# Designing a minibinder for a DUF7344 domain

Our target is a DUF7344 domain-containing protein from Haloferacales.

Target sequence: MQPRRLQTPKNLVEQWDTVFTALSEEPRRQLVASLSDADRDASVSLPLAAMSPTIGPDAETLTIELYHQHLPLLARHGFVEWDEEKDRAWRGPNFTQVEIVMNLLQQNAVVLPDSLVYGCQRLERERRNA

Starting minibinder: NEFREMIAARLRKIFDEDASLKDFFEFMKKVVRLLAERREEEGGEDEEEDEEDLFEEVYEIFIDLLKIAAQ

Here is the predicted structure of the unmutated complex.
């Protein structure tokens, strides 16, 4: 059976680079987490779905950053889609790539070092509820 | 293996410096690049090609590094 792998090492490096970059800022992590909690085809409300009450910026600042920085980044790579007029977001075709990484972190939240956990609302919540 | 031990040693060092999640992801980007380079040097894509094998390899190494971080 011949392999059907069409990716080059450079292409794969770029794919992982974009996934790790997408998850490097808390508003993007929280949005991914909110979408993961929602039904597969559901939309979530913006900016609420990306808010981290104890960690993130205030709502006004978050709204600016979300529409001008975070959503364009996530949408460029197909992780999330969004509608400016309705203030809604939903999963993009590549959502599973970022969801898998967040799930692995969540599954290990209890045992990860404090420096990884604190600063990420979803991981703080998982450790608290353990 | 020497590659895995090198990665583990570097990982422990960044956690000694209170690495943030962003720091950890930057480290993971470097790990992925090193894996890709090593794979090309050791025979490239000829050795295993049935599926999304390289994606799964990164996924497995990520799990391994999380387990090391938990130690």
């Amino acid at each position: 059976m011949q392999p059907r792998r069409l990716q080059t090492p450079k292409n794969l490096v770029e794919q992982w680079d974009t996934v790790f970059t997408a998850l490097s800022e808390e508003p993007r992590r929280q949005l991914v987490a909110s979408l993961s909690d929602a039904d597969r085809d559901a939309s979530v409300s913006l900016p609420l779905a990306a808010m981290s009450p104890t960690i993130g910026p205030d709502a006004e600042t978050l709204t600016i950053e979300l529409y001008h920085q975070h959503l364009p980044l996530l949408a460029r790579h197909g992780f999330v889609e969004w509608d400016e007029e309705k203030d809604r977001a939903w999963r993009g075709p590549n959502f599973t790539q970022v969801e898998i990484v967040m799930n692995l972190l969540q599954q290990n939240a209890v045992v990860l070092p404090d420096s990884l956990v604190y600063g990420c609302q979803r991981l703080e919540r998982e450790r608290r509820n353990a | 293996n020497e590659f895995r031990e090198m990665i583990a040693a570097r990982l422990r060092k960044i956690f000694d410096e209170d690495a943030s999640l962003k720091d950890f992801f930057e480290f993971m980007k470097k790990v992925v690049r090193l894996l890709a380079e090593r794979r090309e040097e050791e025979g490239g894509e000829d050795e295993e090609e049935d599926e999304e094998d390289l994606f799964e390899e990164v996924y497995e190494i990520f799990i391994d590094l999380l387990k090391i971080a938990a130690q």

Every structure and binding outcome here comes from computational prediction, and none has been measured.

## 1. Glu49 to Asp

We begin by changing the binder's Glu49 to Asp, and predicted binding is unchanged. This mutation in helix 3 shortens the side chain while keeping its negative charge. Neither residue makes steady contact with the target, so there is probably little at stake. The starting design remains the running best.

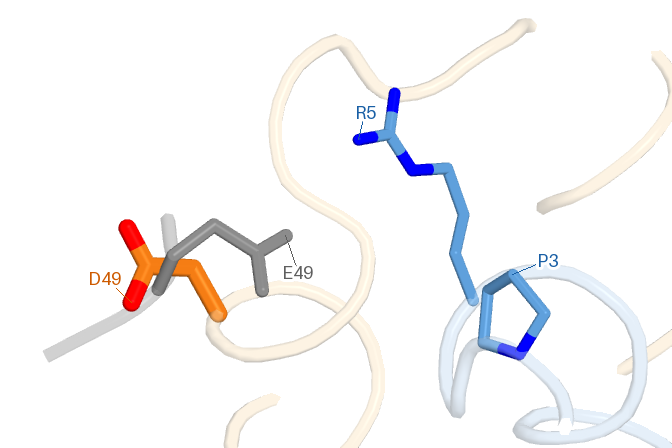
Glu49 to Asp with target Pro3 and Arg5, showing the old side chain in gray, the new one in orange and target residues in blue. Throughout, dashed lines are the polar contacts of just the one model drawn; the text goes by what most predictions agree on, which may be fewer bonds.

## 2. Phe24 to Ser, Glu49 to Val and Ala70 to Val

This candidate combines Phe24 to Ser, Glu49 to Val and Ala70 to Val, and predicted binding is far weaker. In the running best, Phe24 in helix 2 rests against target Leu116, Ala70 in helix 3 meets target Val111, and Glu49 has no lasting partner.

The candidate cannot be placed on the target with confidence, so we have no new contacts to read. Replacing a large hydrophobic ring with a small polar group is a plausible culprit, but we cannot separate the mutations. We keep none.

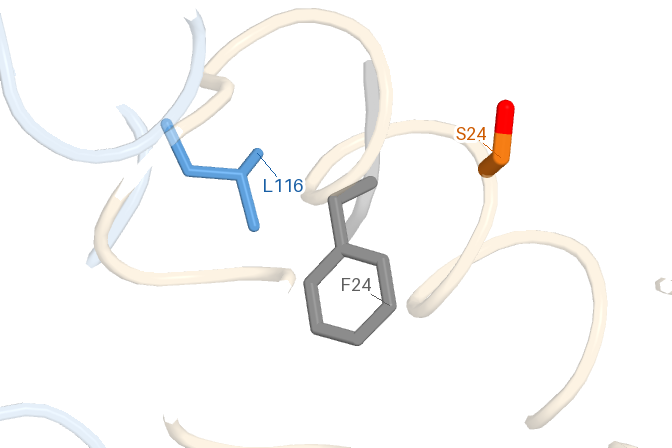
Phe24 to Ser beside target Leu116, with the candidate laid onto the earlier design's pose.

## 3. Glu51 to Lys

Reversing a charge in helix 3, Glu51 to Lys, is predicted to be neutral. The glutamate only grazes target Arg5, while the lysine lies against target Pro9. Neither forms a salt bridge, which may be why the sign of the charge matters so little. The running best stands.

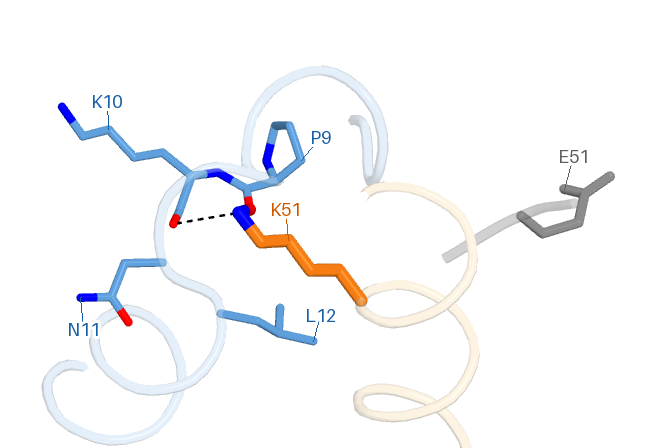
Glu51 to Lys with target Pro9, Lys10, Asn11 and Leu12, the old binder laid onto the new pose.

## 4. Leu54 to Tyr

Now take Leu54 to Tyr, also in helix 3. Predicted binding is about the same. Leucine touches target Leu12, and the larger tyrosine reaches both Leu12 and Val13. The binder's Glu51 picks up Leu12 as well. So there seems to be room for a ring, but extra contact need not bring a gain. We keep leucine.

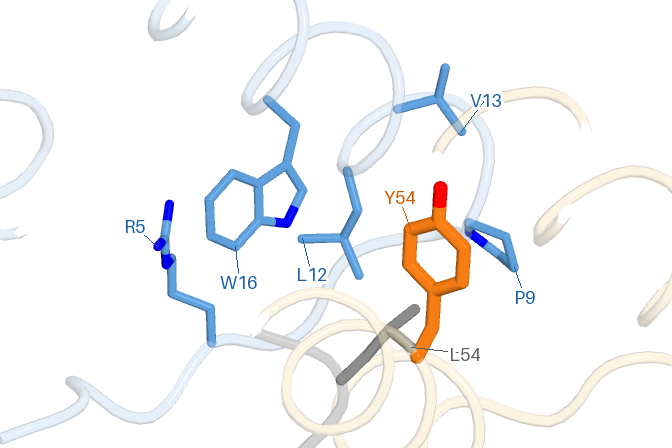
Leu54 to Tyr among target Arg5, Pro9, Leu12, Val13 and Trp16.

## 5. Phe55 to Gln

One residue along, Phe55 to Gln is expected to enhance affinity. Phenylalanine sits against target Leu12 and Trp16. Glutamine keeps the packing with Trp16 and adds a hydrogen bond to it. Elsewhere, the binder's Tyr59 shifts from target Leu104 to Trp16, and its Leu66 reaches target Leu112.

Remember that tryptophan, for all its hydrophobic surface, has a ring NH that can donate a hydrogen bond. Glutamine may suit both features, although the repacking could also contribute. This candidate becomes the running best.

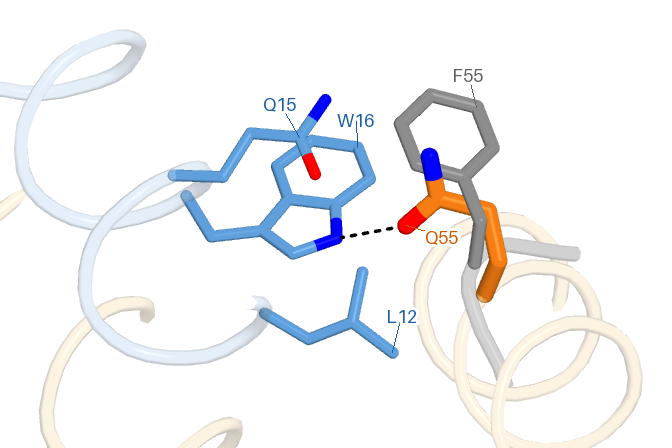
Phe55 to Gln with target Leu12, Gln15 and Trp16.

## 6. Glu51 to Ala

We return to position 51 with Glu51 to Ala, and predicted binding is stronger. In the running best, the glutamate lies against target Thr8. Alanine spans Gln7, Thr8 and Pro9.

How does a smaller residue touch more? It may let helix 3 settle closer to this stretch of the target. That would fit the earlier lysine, which reversed the charge but stayed long and gained nothing. We carry Ala51 forward with Gln55.

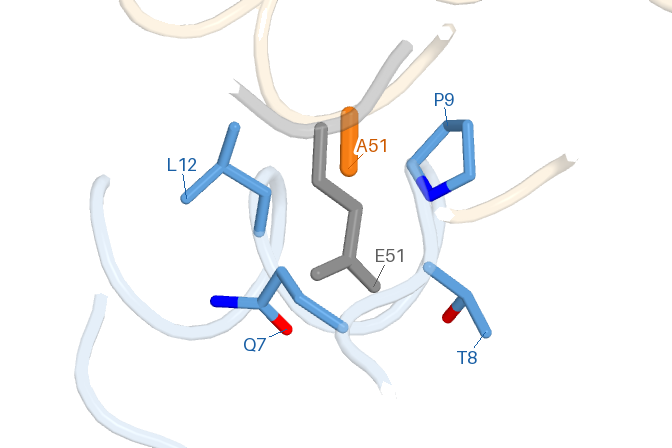
Glu51 to Ala beside target Gln7, Thr8, Pro9 and Leu12.

## 7. Ala36 to Met, Glu40 to Tyr and Ala69 to Ile

Together, Ala36 to Met, Glu40 to Tyr and Ala69 to Ile are predicted to be deleterious. In helix 2, Ala36 just brushes target Val13, whereas methionine covers Pro9, Leu12 and Val13. Position 40 has no steady partner either way. In helix 3, isoleucine extends position 69 from target Pro113 to Leu112 and Leu116 too.

The binder also gains hydrogen bonds, from Gln55 to target Gln15 and between the backbones of Gln71 and target Val111. But its Glu47 loses target Thr8, and Ala51 loses Thr8 and Pro9. The added bulk may unseat that region, though we cannot blame any one mutation. We drop the set.

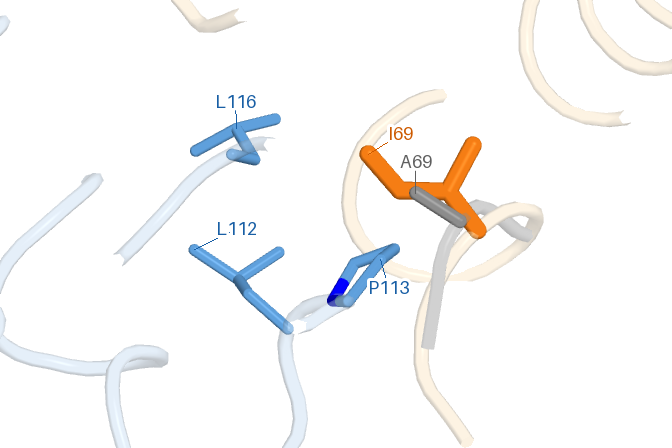
Ala69 to Ile with target Leu112, Pro113 and Leu116.

## 8. Lys29 to Pro

With Lys29 to Pro, in helix 2, predicted binding is reduced. Lysine runs along target Asp17, Phe20 and Thr21, and hydrogen-bonds to Thr21. Proline retains only Asp17 and Phe20. Nearby, the binder's Phe24 loses target Leu116, and Phe25 replaces Lys22 against target Ser24.

Proline has no backbone NH for helical hydrogen bonding, so these shifts may reflect a distorted helix. Lysine stays.

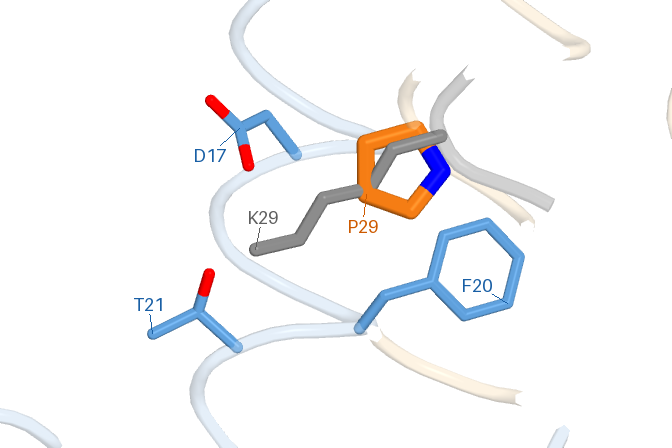
Lys29 to Pro opposite target Asp17, Phe20 and Thr21.

## 9. Phe15 to Leu, Ala36 to Val and Asp50 to Ile

Next come Phe15 to Leu, Ala36 to Val and Asp50 to Ile, and predicted binding is improved. In helix 1, leucine keeps phenylalanine's contact with target Leu116 but gives up Pro113. Val36 meets target Pro9 and Val13, where alanine only skimmed Val13. In helix 3, Ile50 packs against Pro9, which aspartate hardly reached.

Nonpolar side chains closing around the proline ring offer an appealing explanation, but no mutation is tested alone. The whole set joins Ala51 and Gln55 in the running best.

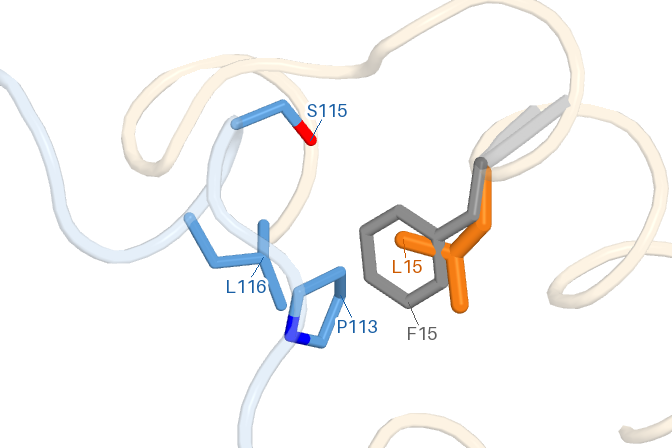
Phe15 to Leu near target Pro113, Ser115 and Leu116.

## 10. Val32 to Phe

Enlarging Val32 to Phe in helix 2 is expected to reduce affinity. Valine nestles against target Val13 and Trp16, and phenylalanine keeps both while adding Leu12. The contacts alone don't explain the decline. Perhaps the ring crowds a space that valine already fills well. We stay with valine.

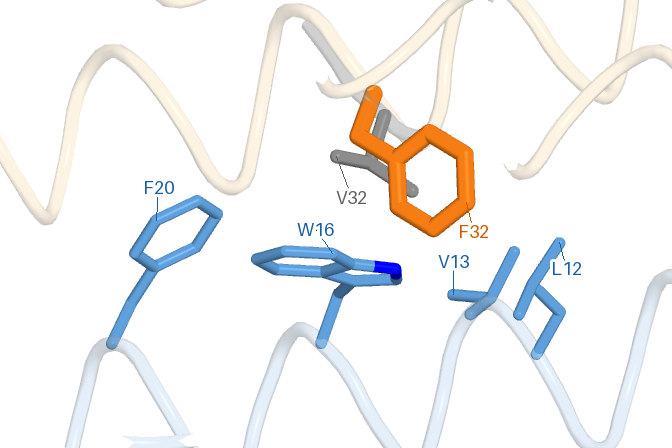
Val32 to Phe among target Leu12, Val13, Trp16 and Phe20.

## 11. Lys29 to Arg

Lys29 to Arg is predicted to be harmless. In the running best, lysine forms a salt bridge with target Asp17, and arginine preserves it, along with packing against Asp17 and Phe20. The contact and hydrogen bond with target Thr21 disappear, as does binder Lys22's packing with target Ser24.

Proline lost those too, so its penalty more likely came from helix strain or the missing positive charge. With nothing gained, we keep lysine.

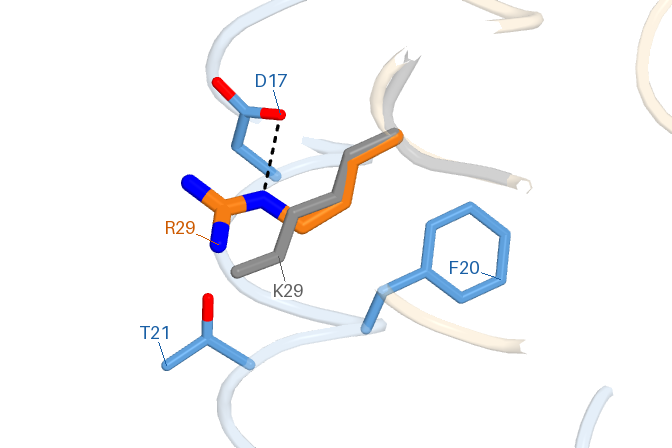
Lys29 to Arg opposite target Asp17, Phe20 and Thr21.

## 12. Phe25 to Ile

What about Phe25 to Ile, in helix 2? Predicted binding is essentially unchanged. The ring contacts target Phe20, Leu23, Val101 and Leu105. Isoleucine holds Phe20 and Leu23, lets go of the others, and takes over target Ser24 from the binder's Lys22. Binder Leu66 gains target Leu112. A smaller hydrophobic residue apparently suffices, but the running best keeps Phe25.

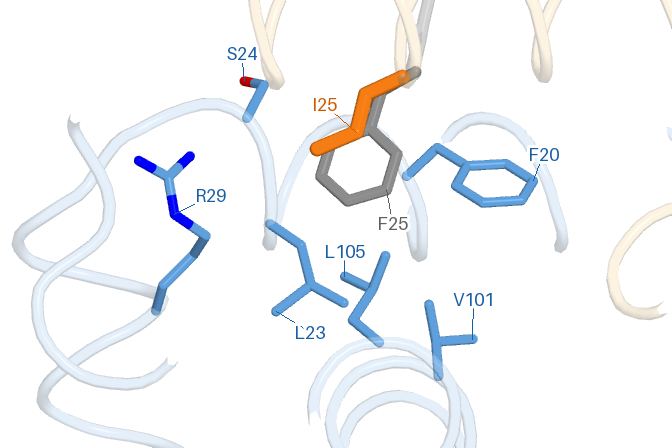
Phe25 to Ile with target Phe20, Leu23, Ser24, Arg29, Val101 and Leu105.

## 13. Arg33 to His

Further along helix 2, Arg33 to His is predicted to be neutral. Both residues lean on target Val13, and arginine's salt bridge to target Asp17 becomes a hydrogen bond from histidine. Binder Lys22 again slips off target Ser24. A polar partner for Asp17 may be enough here, with the binder's Lys29 close by to supply charge. We retain arginine.

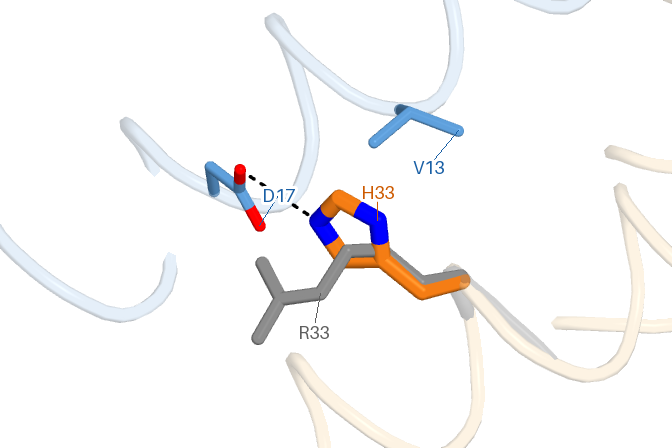
Arg33 to His beside target Val13 and Asp17.

## 14. Phe62 to Leu

Trimming Phe62 to Leu in helix 3 leaves predicted binding unchanged. Phenylalanine touches target Phe20, Val101, Leu104 and Leu105, while leucine reaches only Val101 and Leu104. The binder's Leu66 picks up Leu105, which may compensate. Farther off, binder Glu48 gains target Leu6 and Lys22 loses target Ser24. The running best stays as it is.

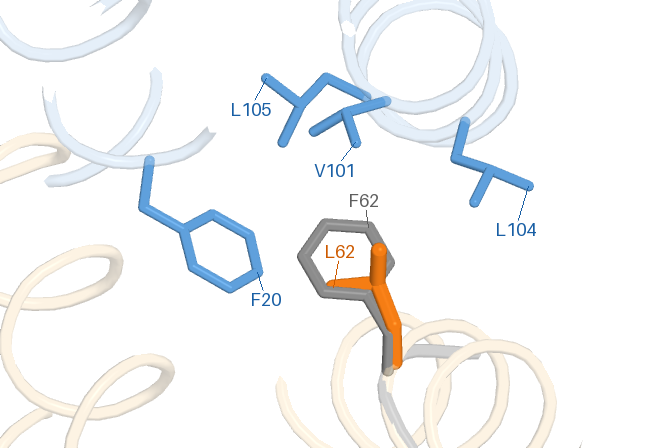
Phe62 to Leu among target Phe20, Val101, Leu104 and Leu105.

## 15. Asp18 to Ser

For Asp18 to Ser, in the loop after helix 1, predicted binding is neither stronger nor weaker. Each side chain makes only glancing contact with target Ser115, so the negative charge seems to contribute little. We leave the aspartate in place.

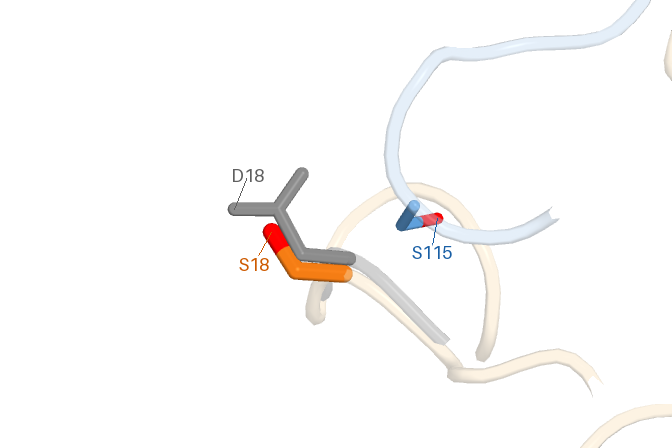
Asp18 to Ser near target Ser115.

## 16. Phe25 to Trp

Going larger with Phe25 to Trp is also predicted to be neutral. Tryptophan keeps all of phenylalanine's partners, adds target Ser24 and hydrogen-bonds to the backbone of target Leu23. But its neighbors give ground: binder Leu21 loses target Cys120, Lys29 loses its packing with target Thr21, and Phe62 loses target Phe20.

Gains and losses may cancel. Taken with isoleucine, this suggests a hydrophobic site that is forgiving about size. Phenylalanine remains.

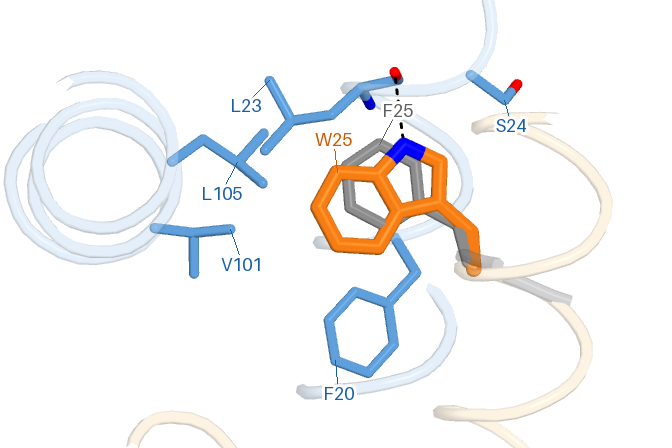
Phe25 to Trp with target Phe20, Leu23, Ser24, Val101 and Leu105.

## 17. Ala69 to Trp

Near the end of helix 3, Ala69 to Trp is predicted to be harmful. Tryptophan touches target Pro113, just as alanine does, and finds no further partner. Binder Leu15 gains Pro113, and Leu66 gains target Leu105 and Leu112, so the contacts don't account for the result. The bulk may simply fit poorly, which would be consistent with the earlier candidate carrying Ile69. We keep alanine.

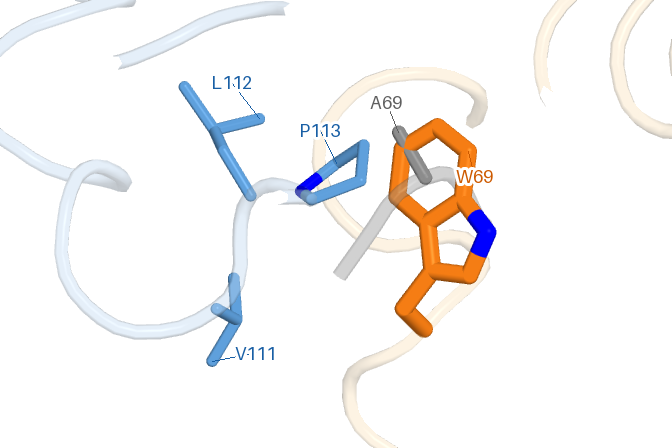
Ala69 to Trp with target Val111, Leu112 and Pro113, the old binder laid onto the new pose.

## 18. Ala70 to Leu

Next door, Ala70 to Leu makes predicted binding weaker. Both residues meet target Val111, while binder Leu15 gains target Pro113 and Leu66 gains target Leu112. Again, no lost contact explains the outcome. A small residue may sit best here, and Val70 was also part of a weaker candidate, though alongside other mutations. Alanine stays.

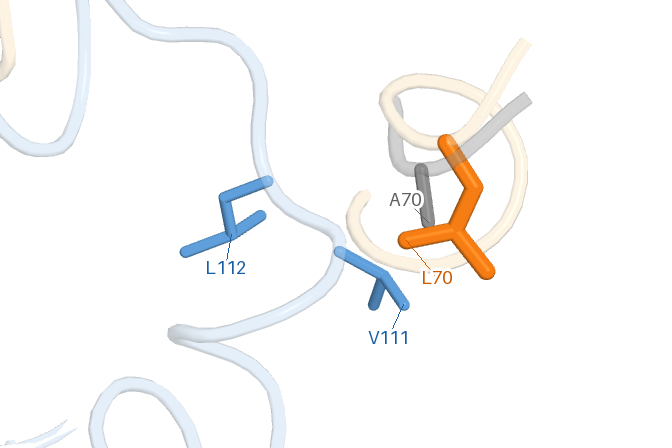
Ala70 to Leu beside target Val111 and Leu112.

## What this target wants from a binder

The overall best is candidate 9, carrying Phe15 to Leu, Ala36 to Val, Asp50 to Ile, Glu51 to Ala and Phe55 to Gln. Its interface is modelled with confidence, and its predicted binding is far stronger than the starting design's.

Final minibinder: NEFREMIAARLRKILDEDASLKDFFEFMKKVVRLLVERREEEGGEDEEEIAEDLQEEVYEIFIDLLKIAAQ

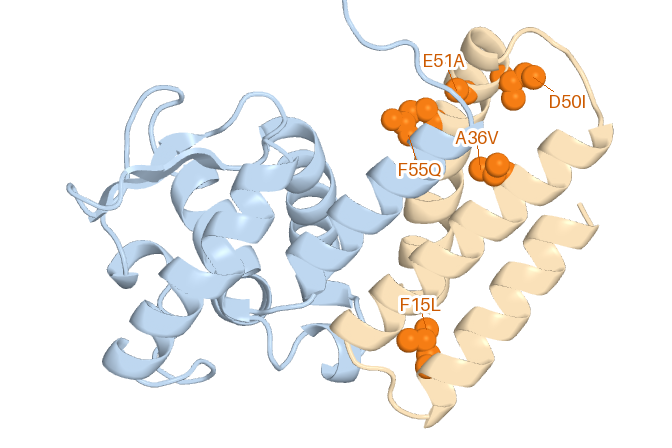
The final complex, with the target in pale blue, the binder in pale orange and side chains that differ from the start as orange spheres.

The predictions favor a hydrophobic center, with binder positions 25, 28 and 62 covering the target's patch of Phe20, Leu23, Val101, Leu104 and Leu105. Size is flexible: Phe, Ile or Trp serves at 25, and Phe or Leu at 62. Binder Leu21, Ile63 and Leu66 extend this surface, though they were never varied. Leu15 and Phe24 cover target Leu116, and the Phe24 ring is prudent to keep.

Around target Trp16, the predictions prefer a compact valine at binder position 32 and a hydrogen-bonding glutamine at 55. By target Thr8 and Pro9, they favor a small Ala51, with nonpolar Val36 and Ile50 supported only as part of a set that includes Leu15. Facing target Asp17, they accept Lys or Arg at 29, and Arg or His at 33.

Finally, the predictions argue against proline at binder position 29, an aromatic ring at 32, and bulky replacements for the alanines at 69 and 70. On this target, they favor side chains that fit the available space over ones that merely add contacts.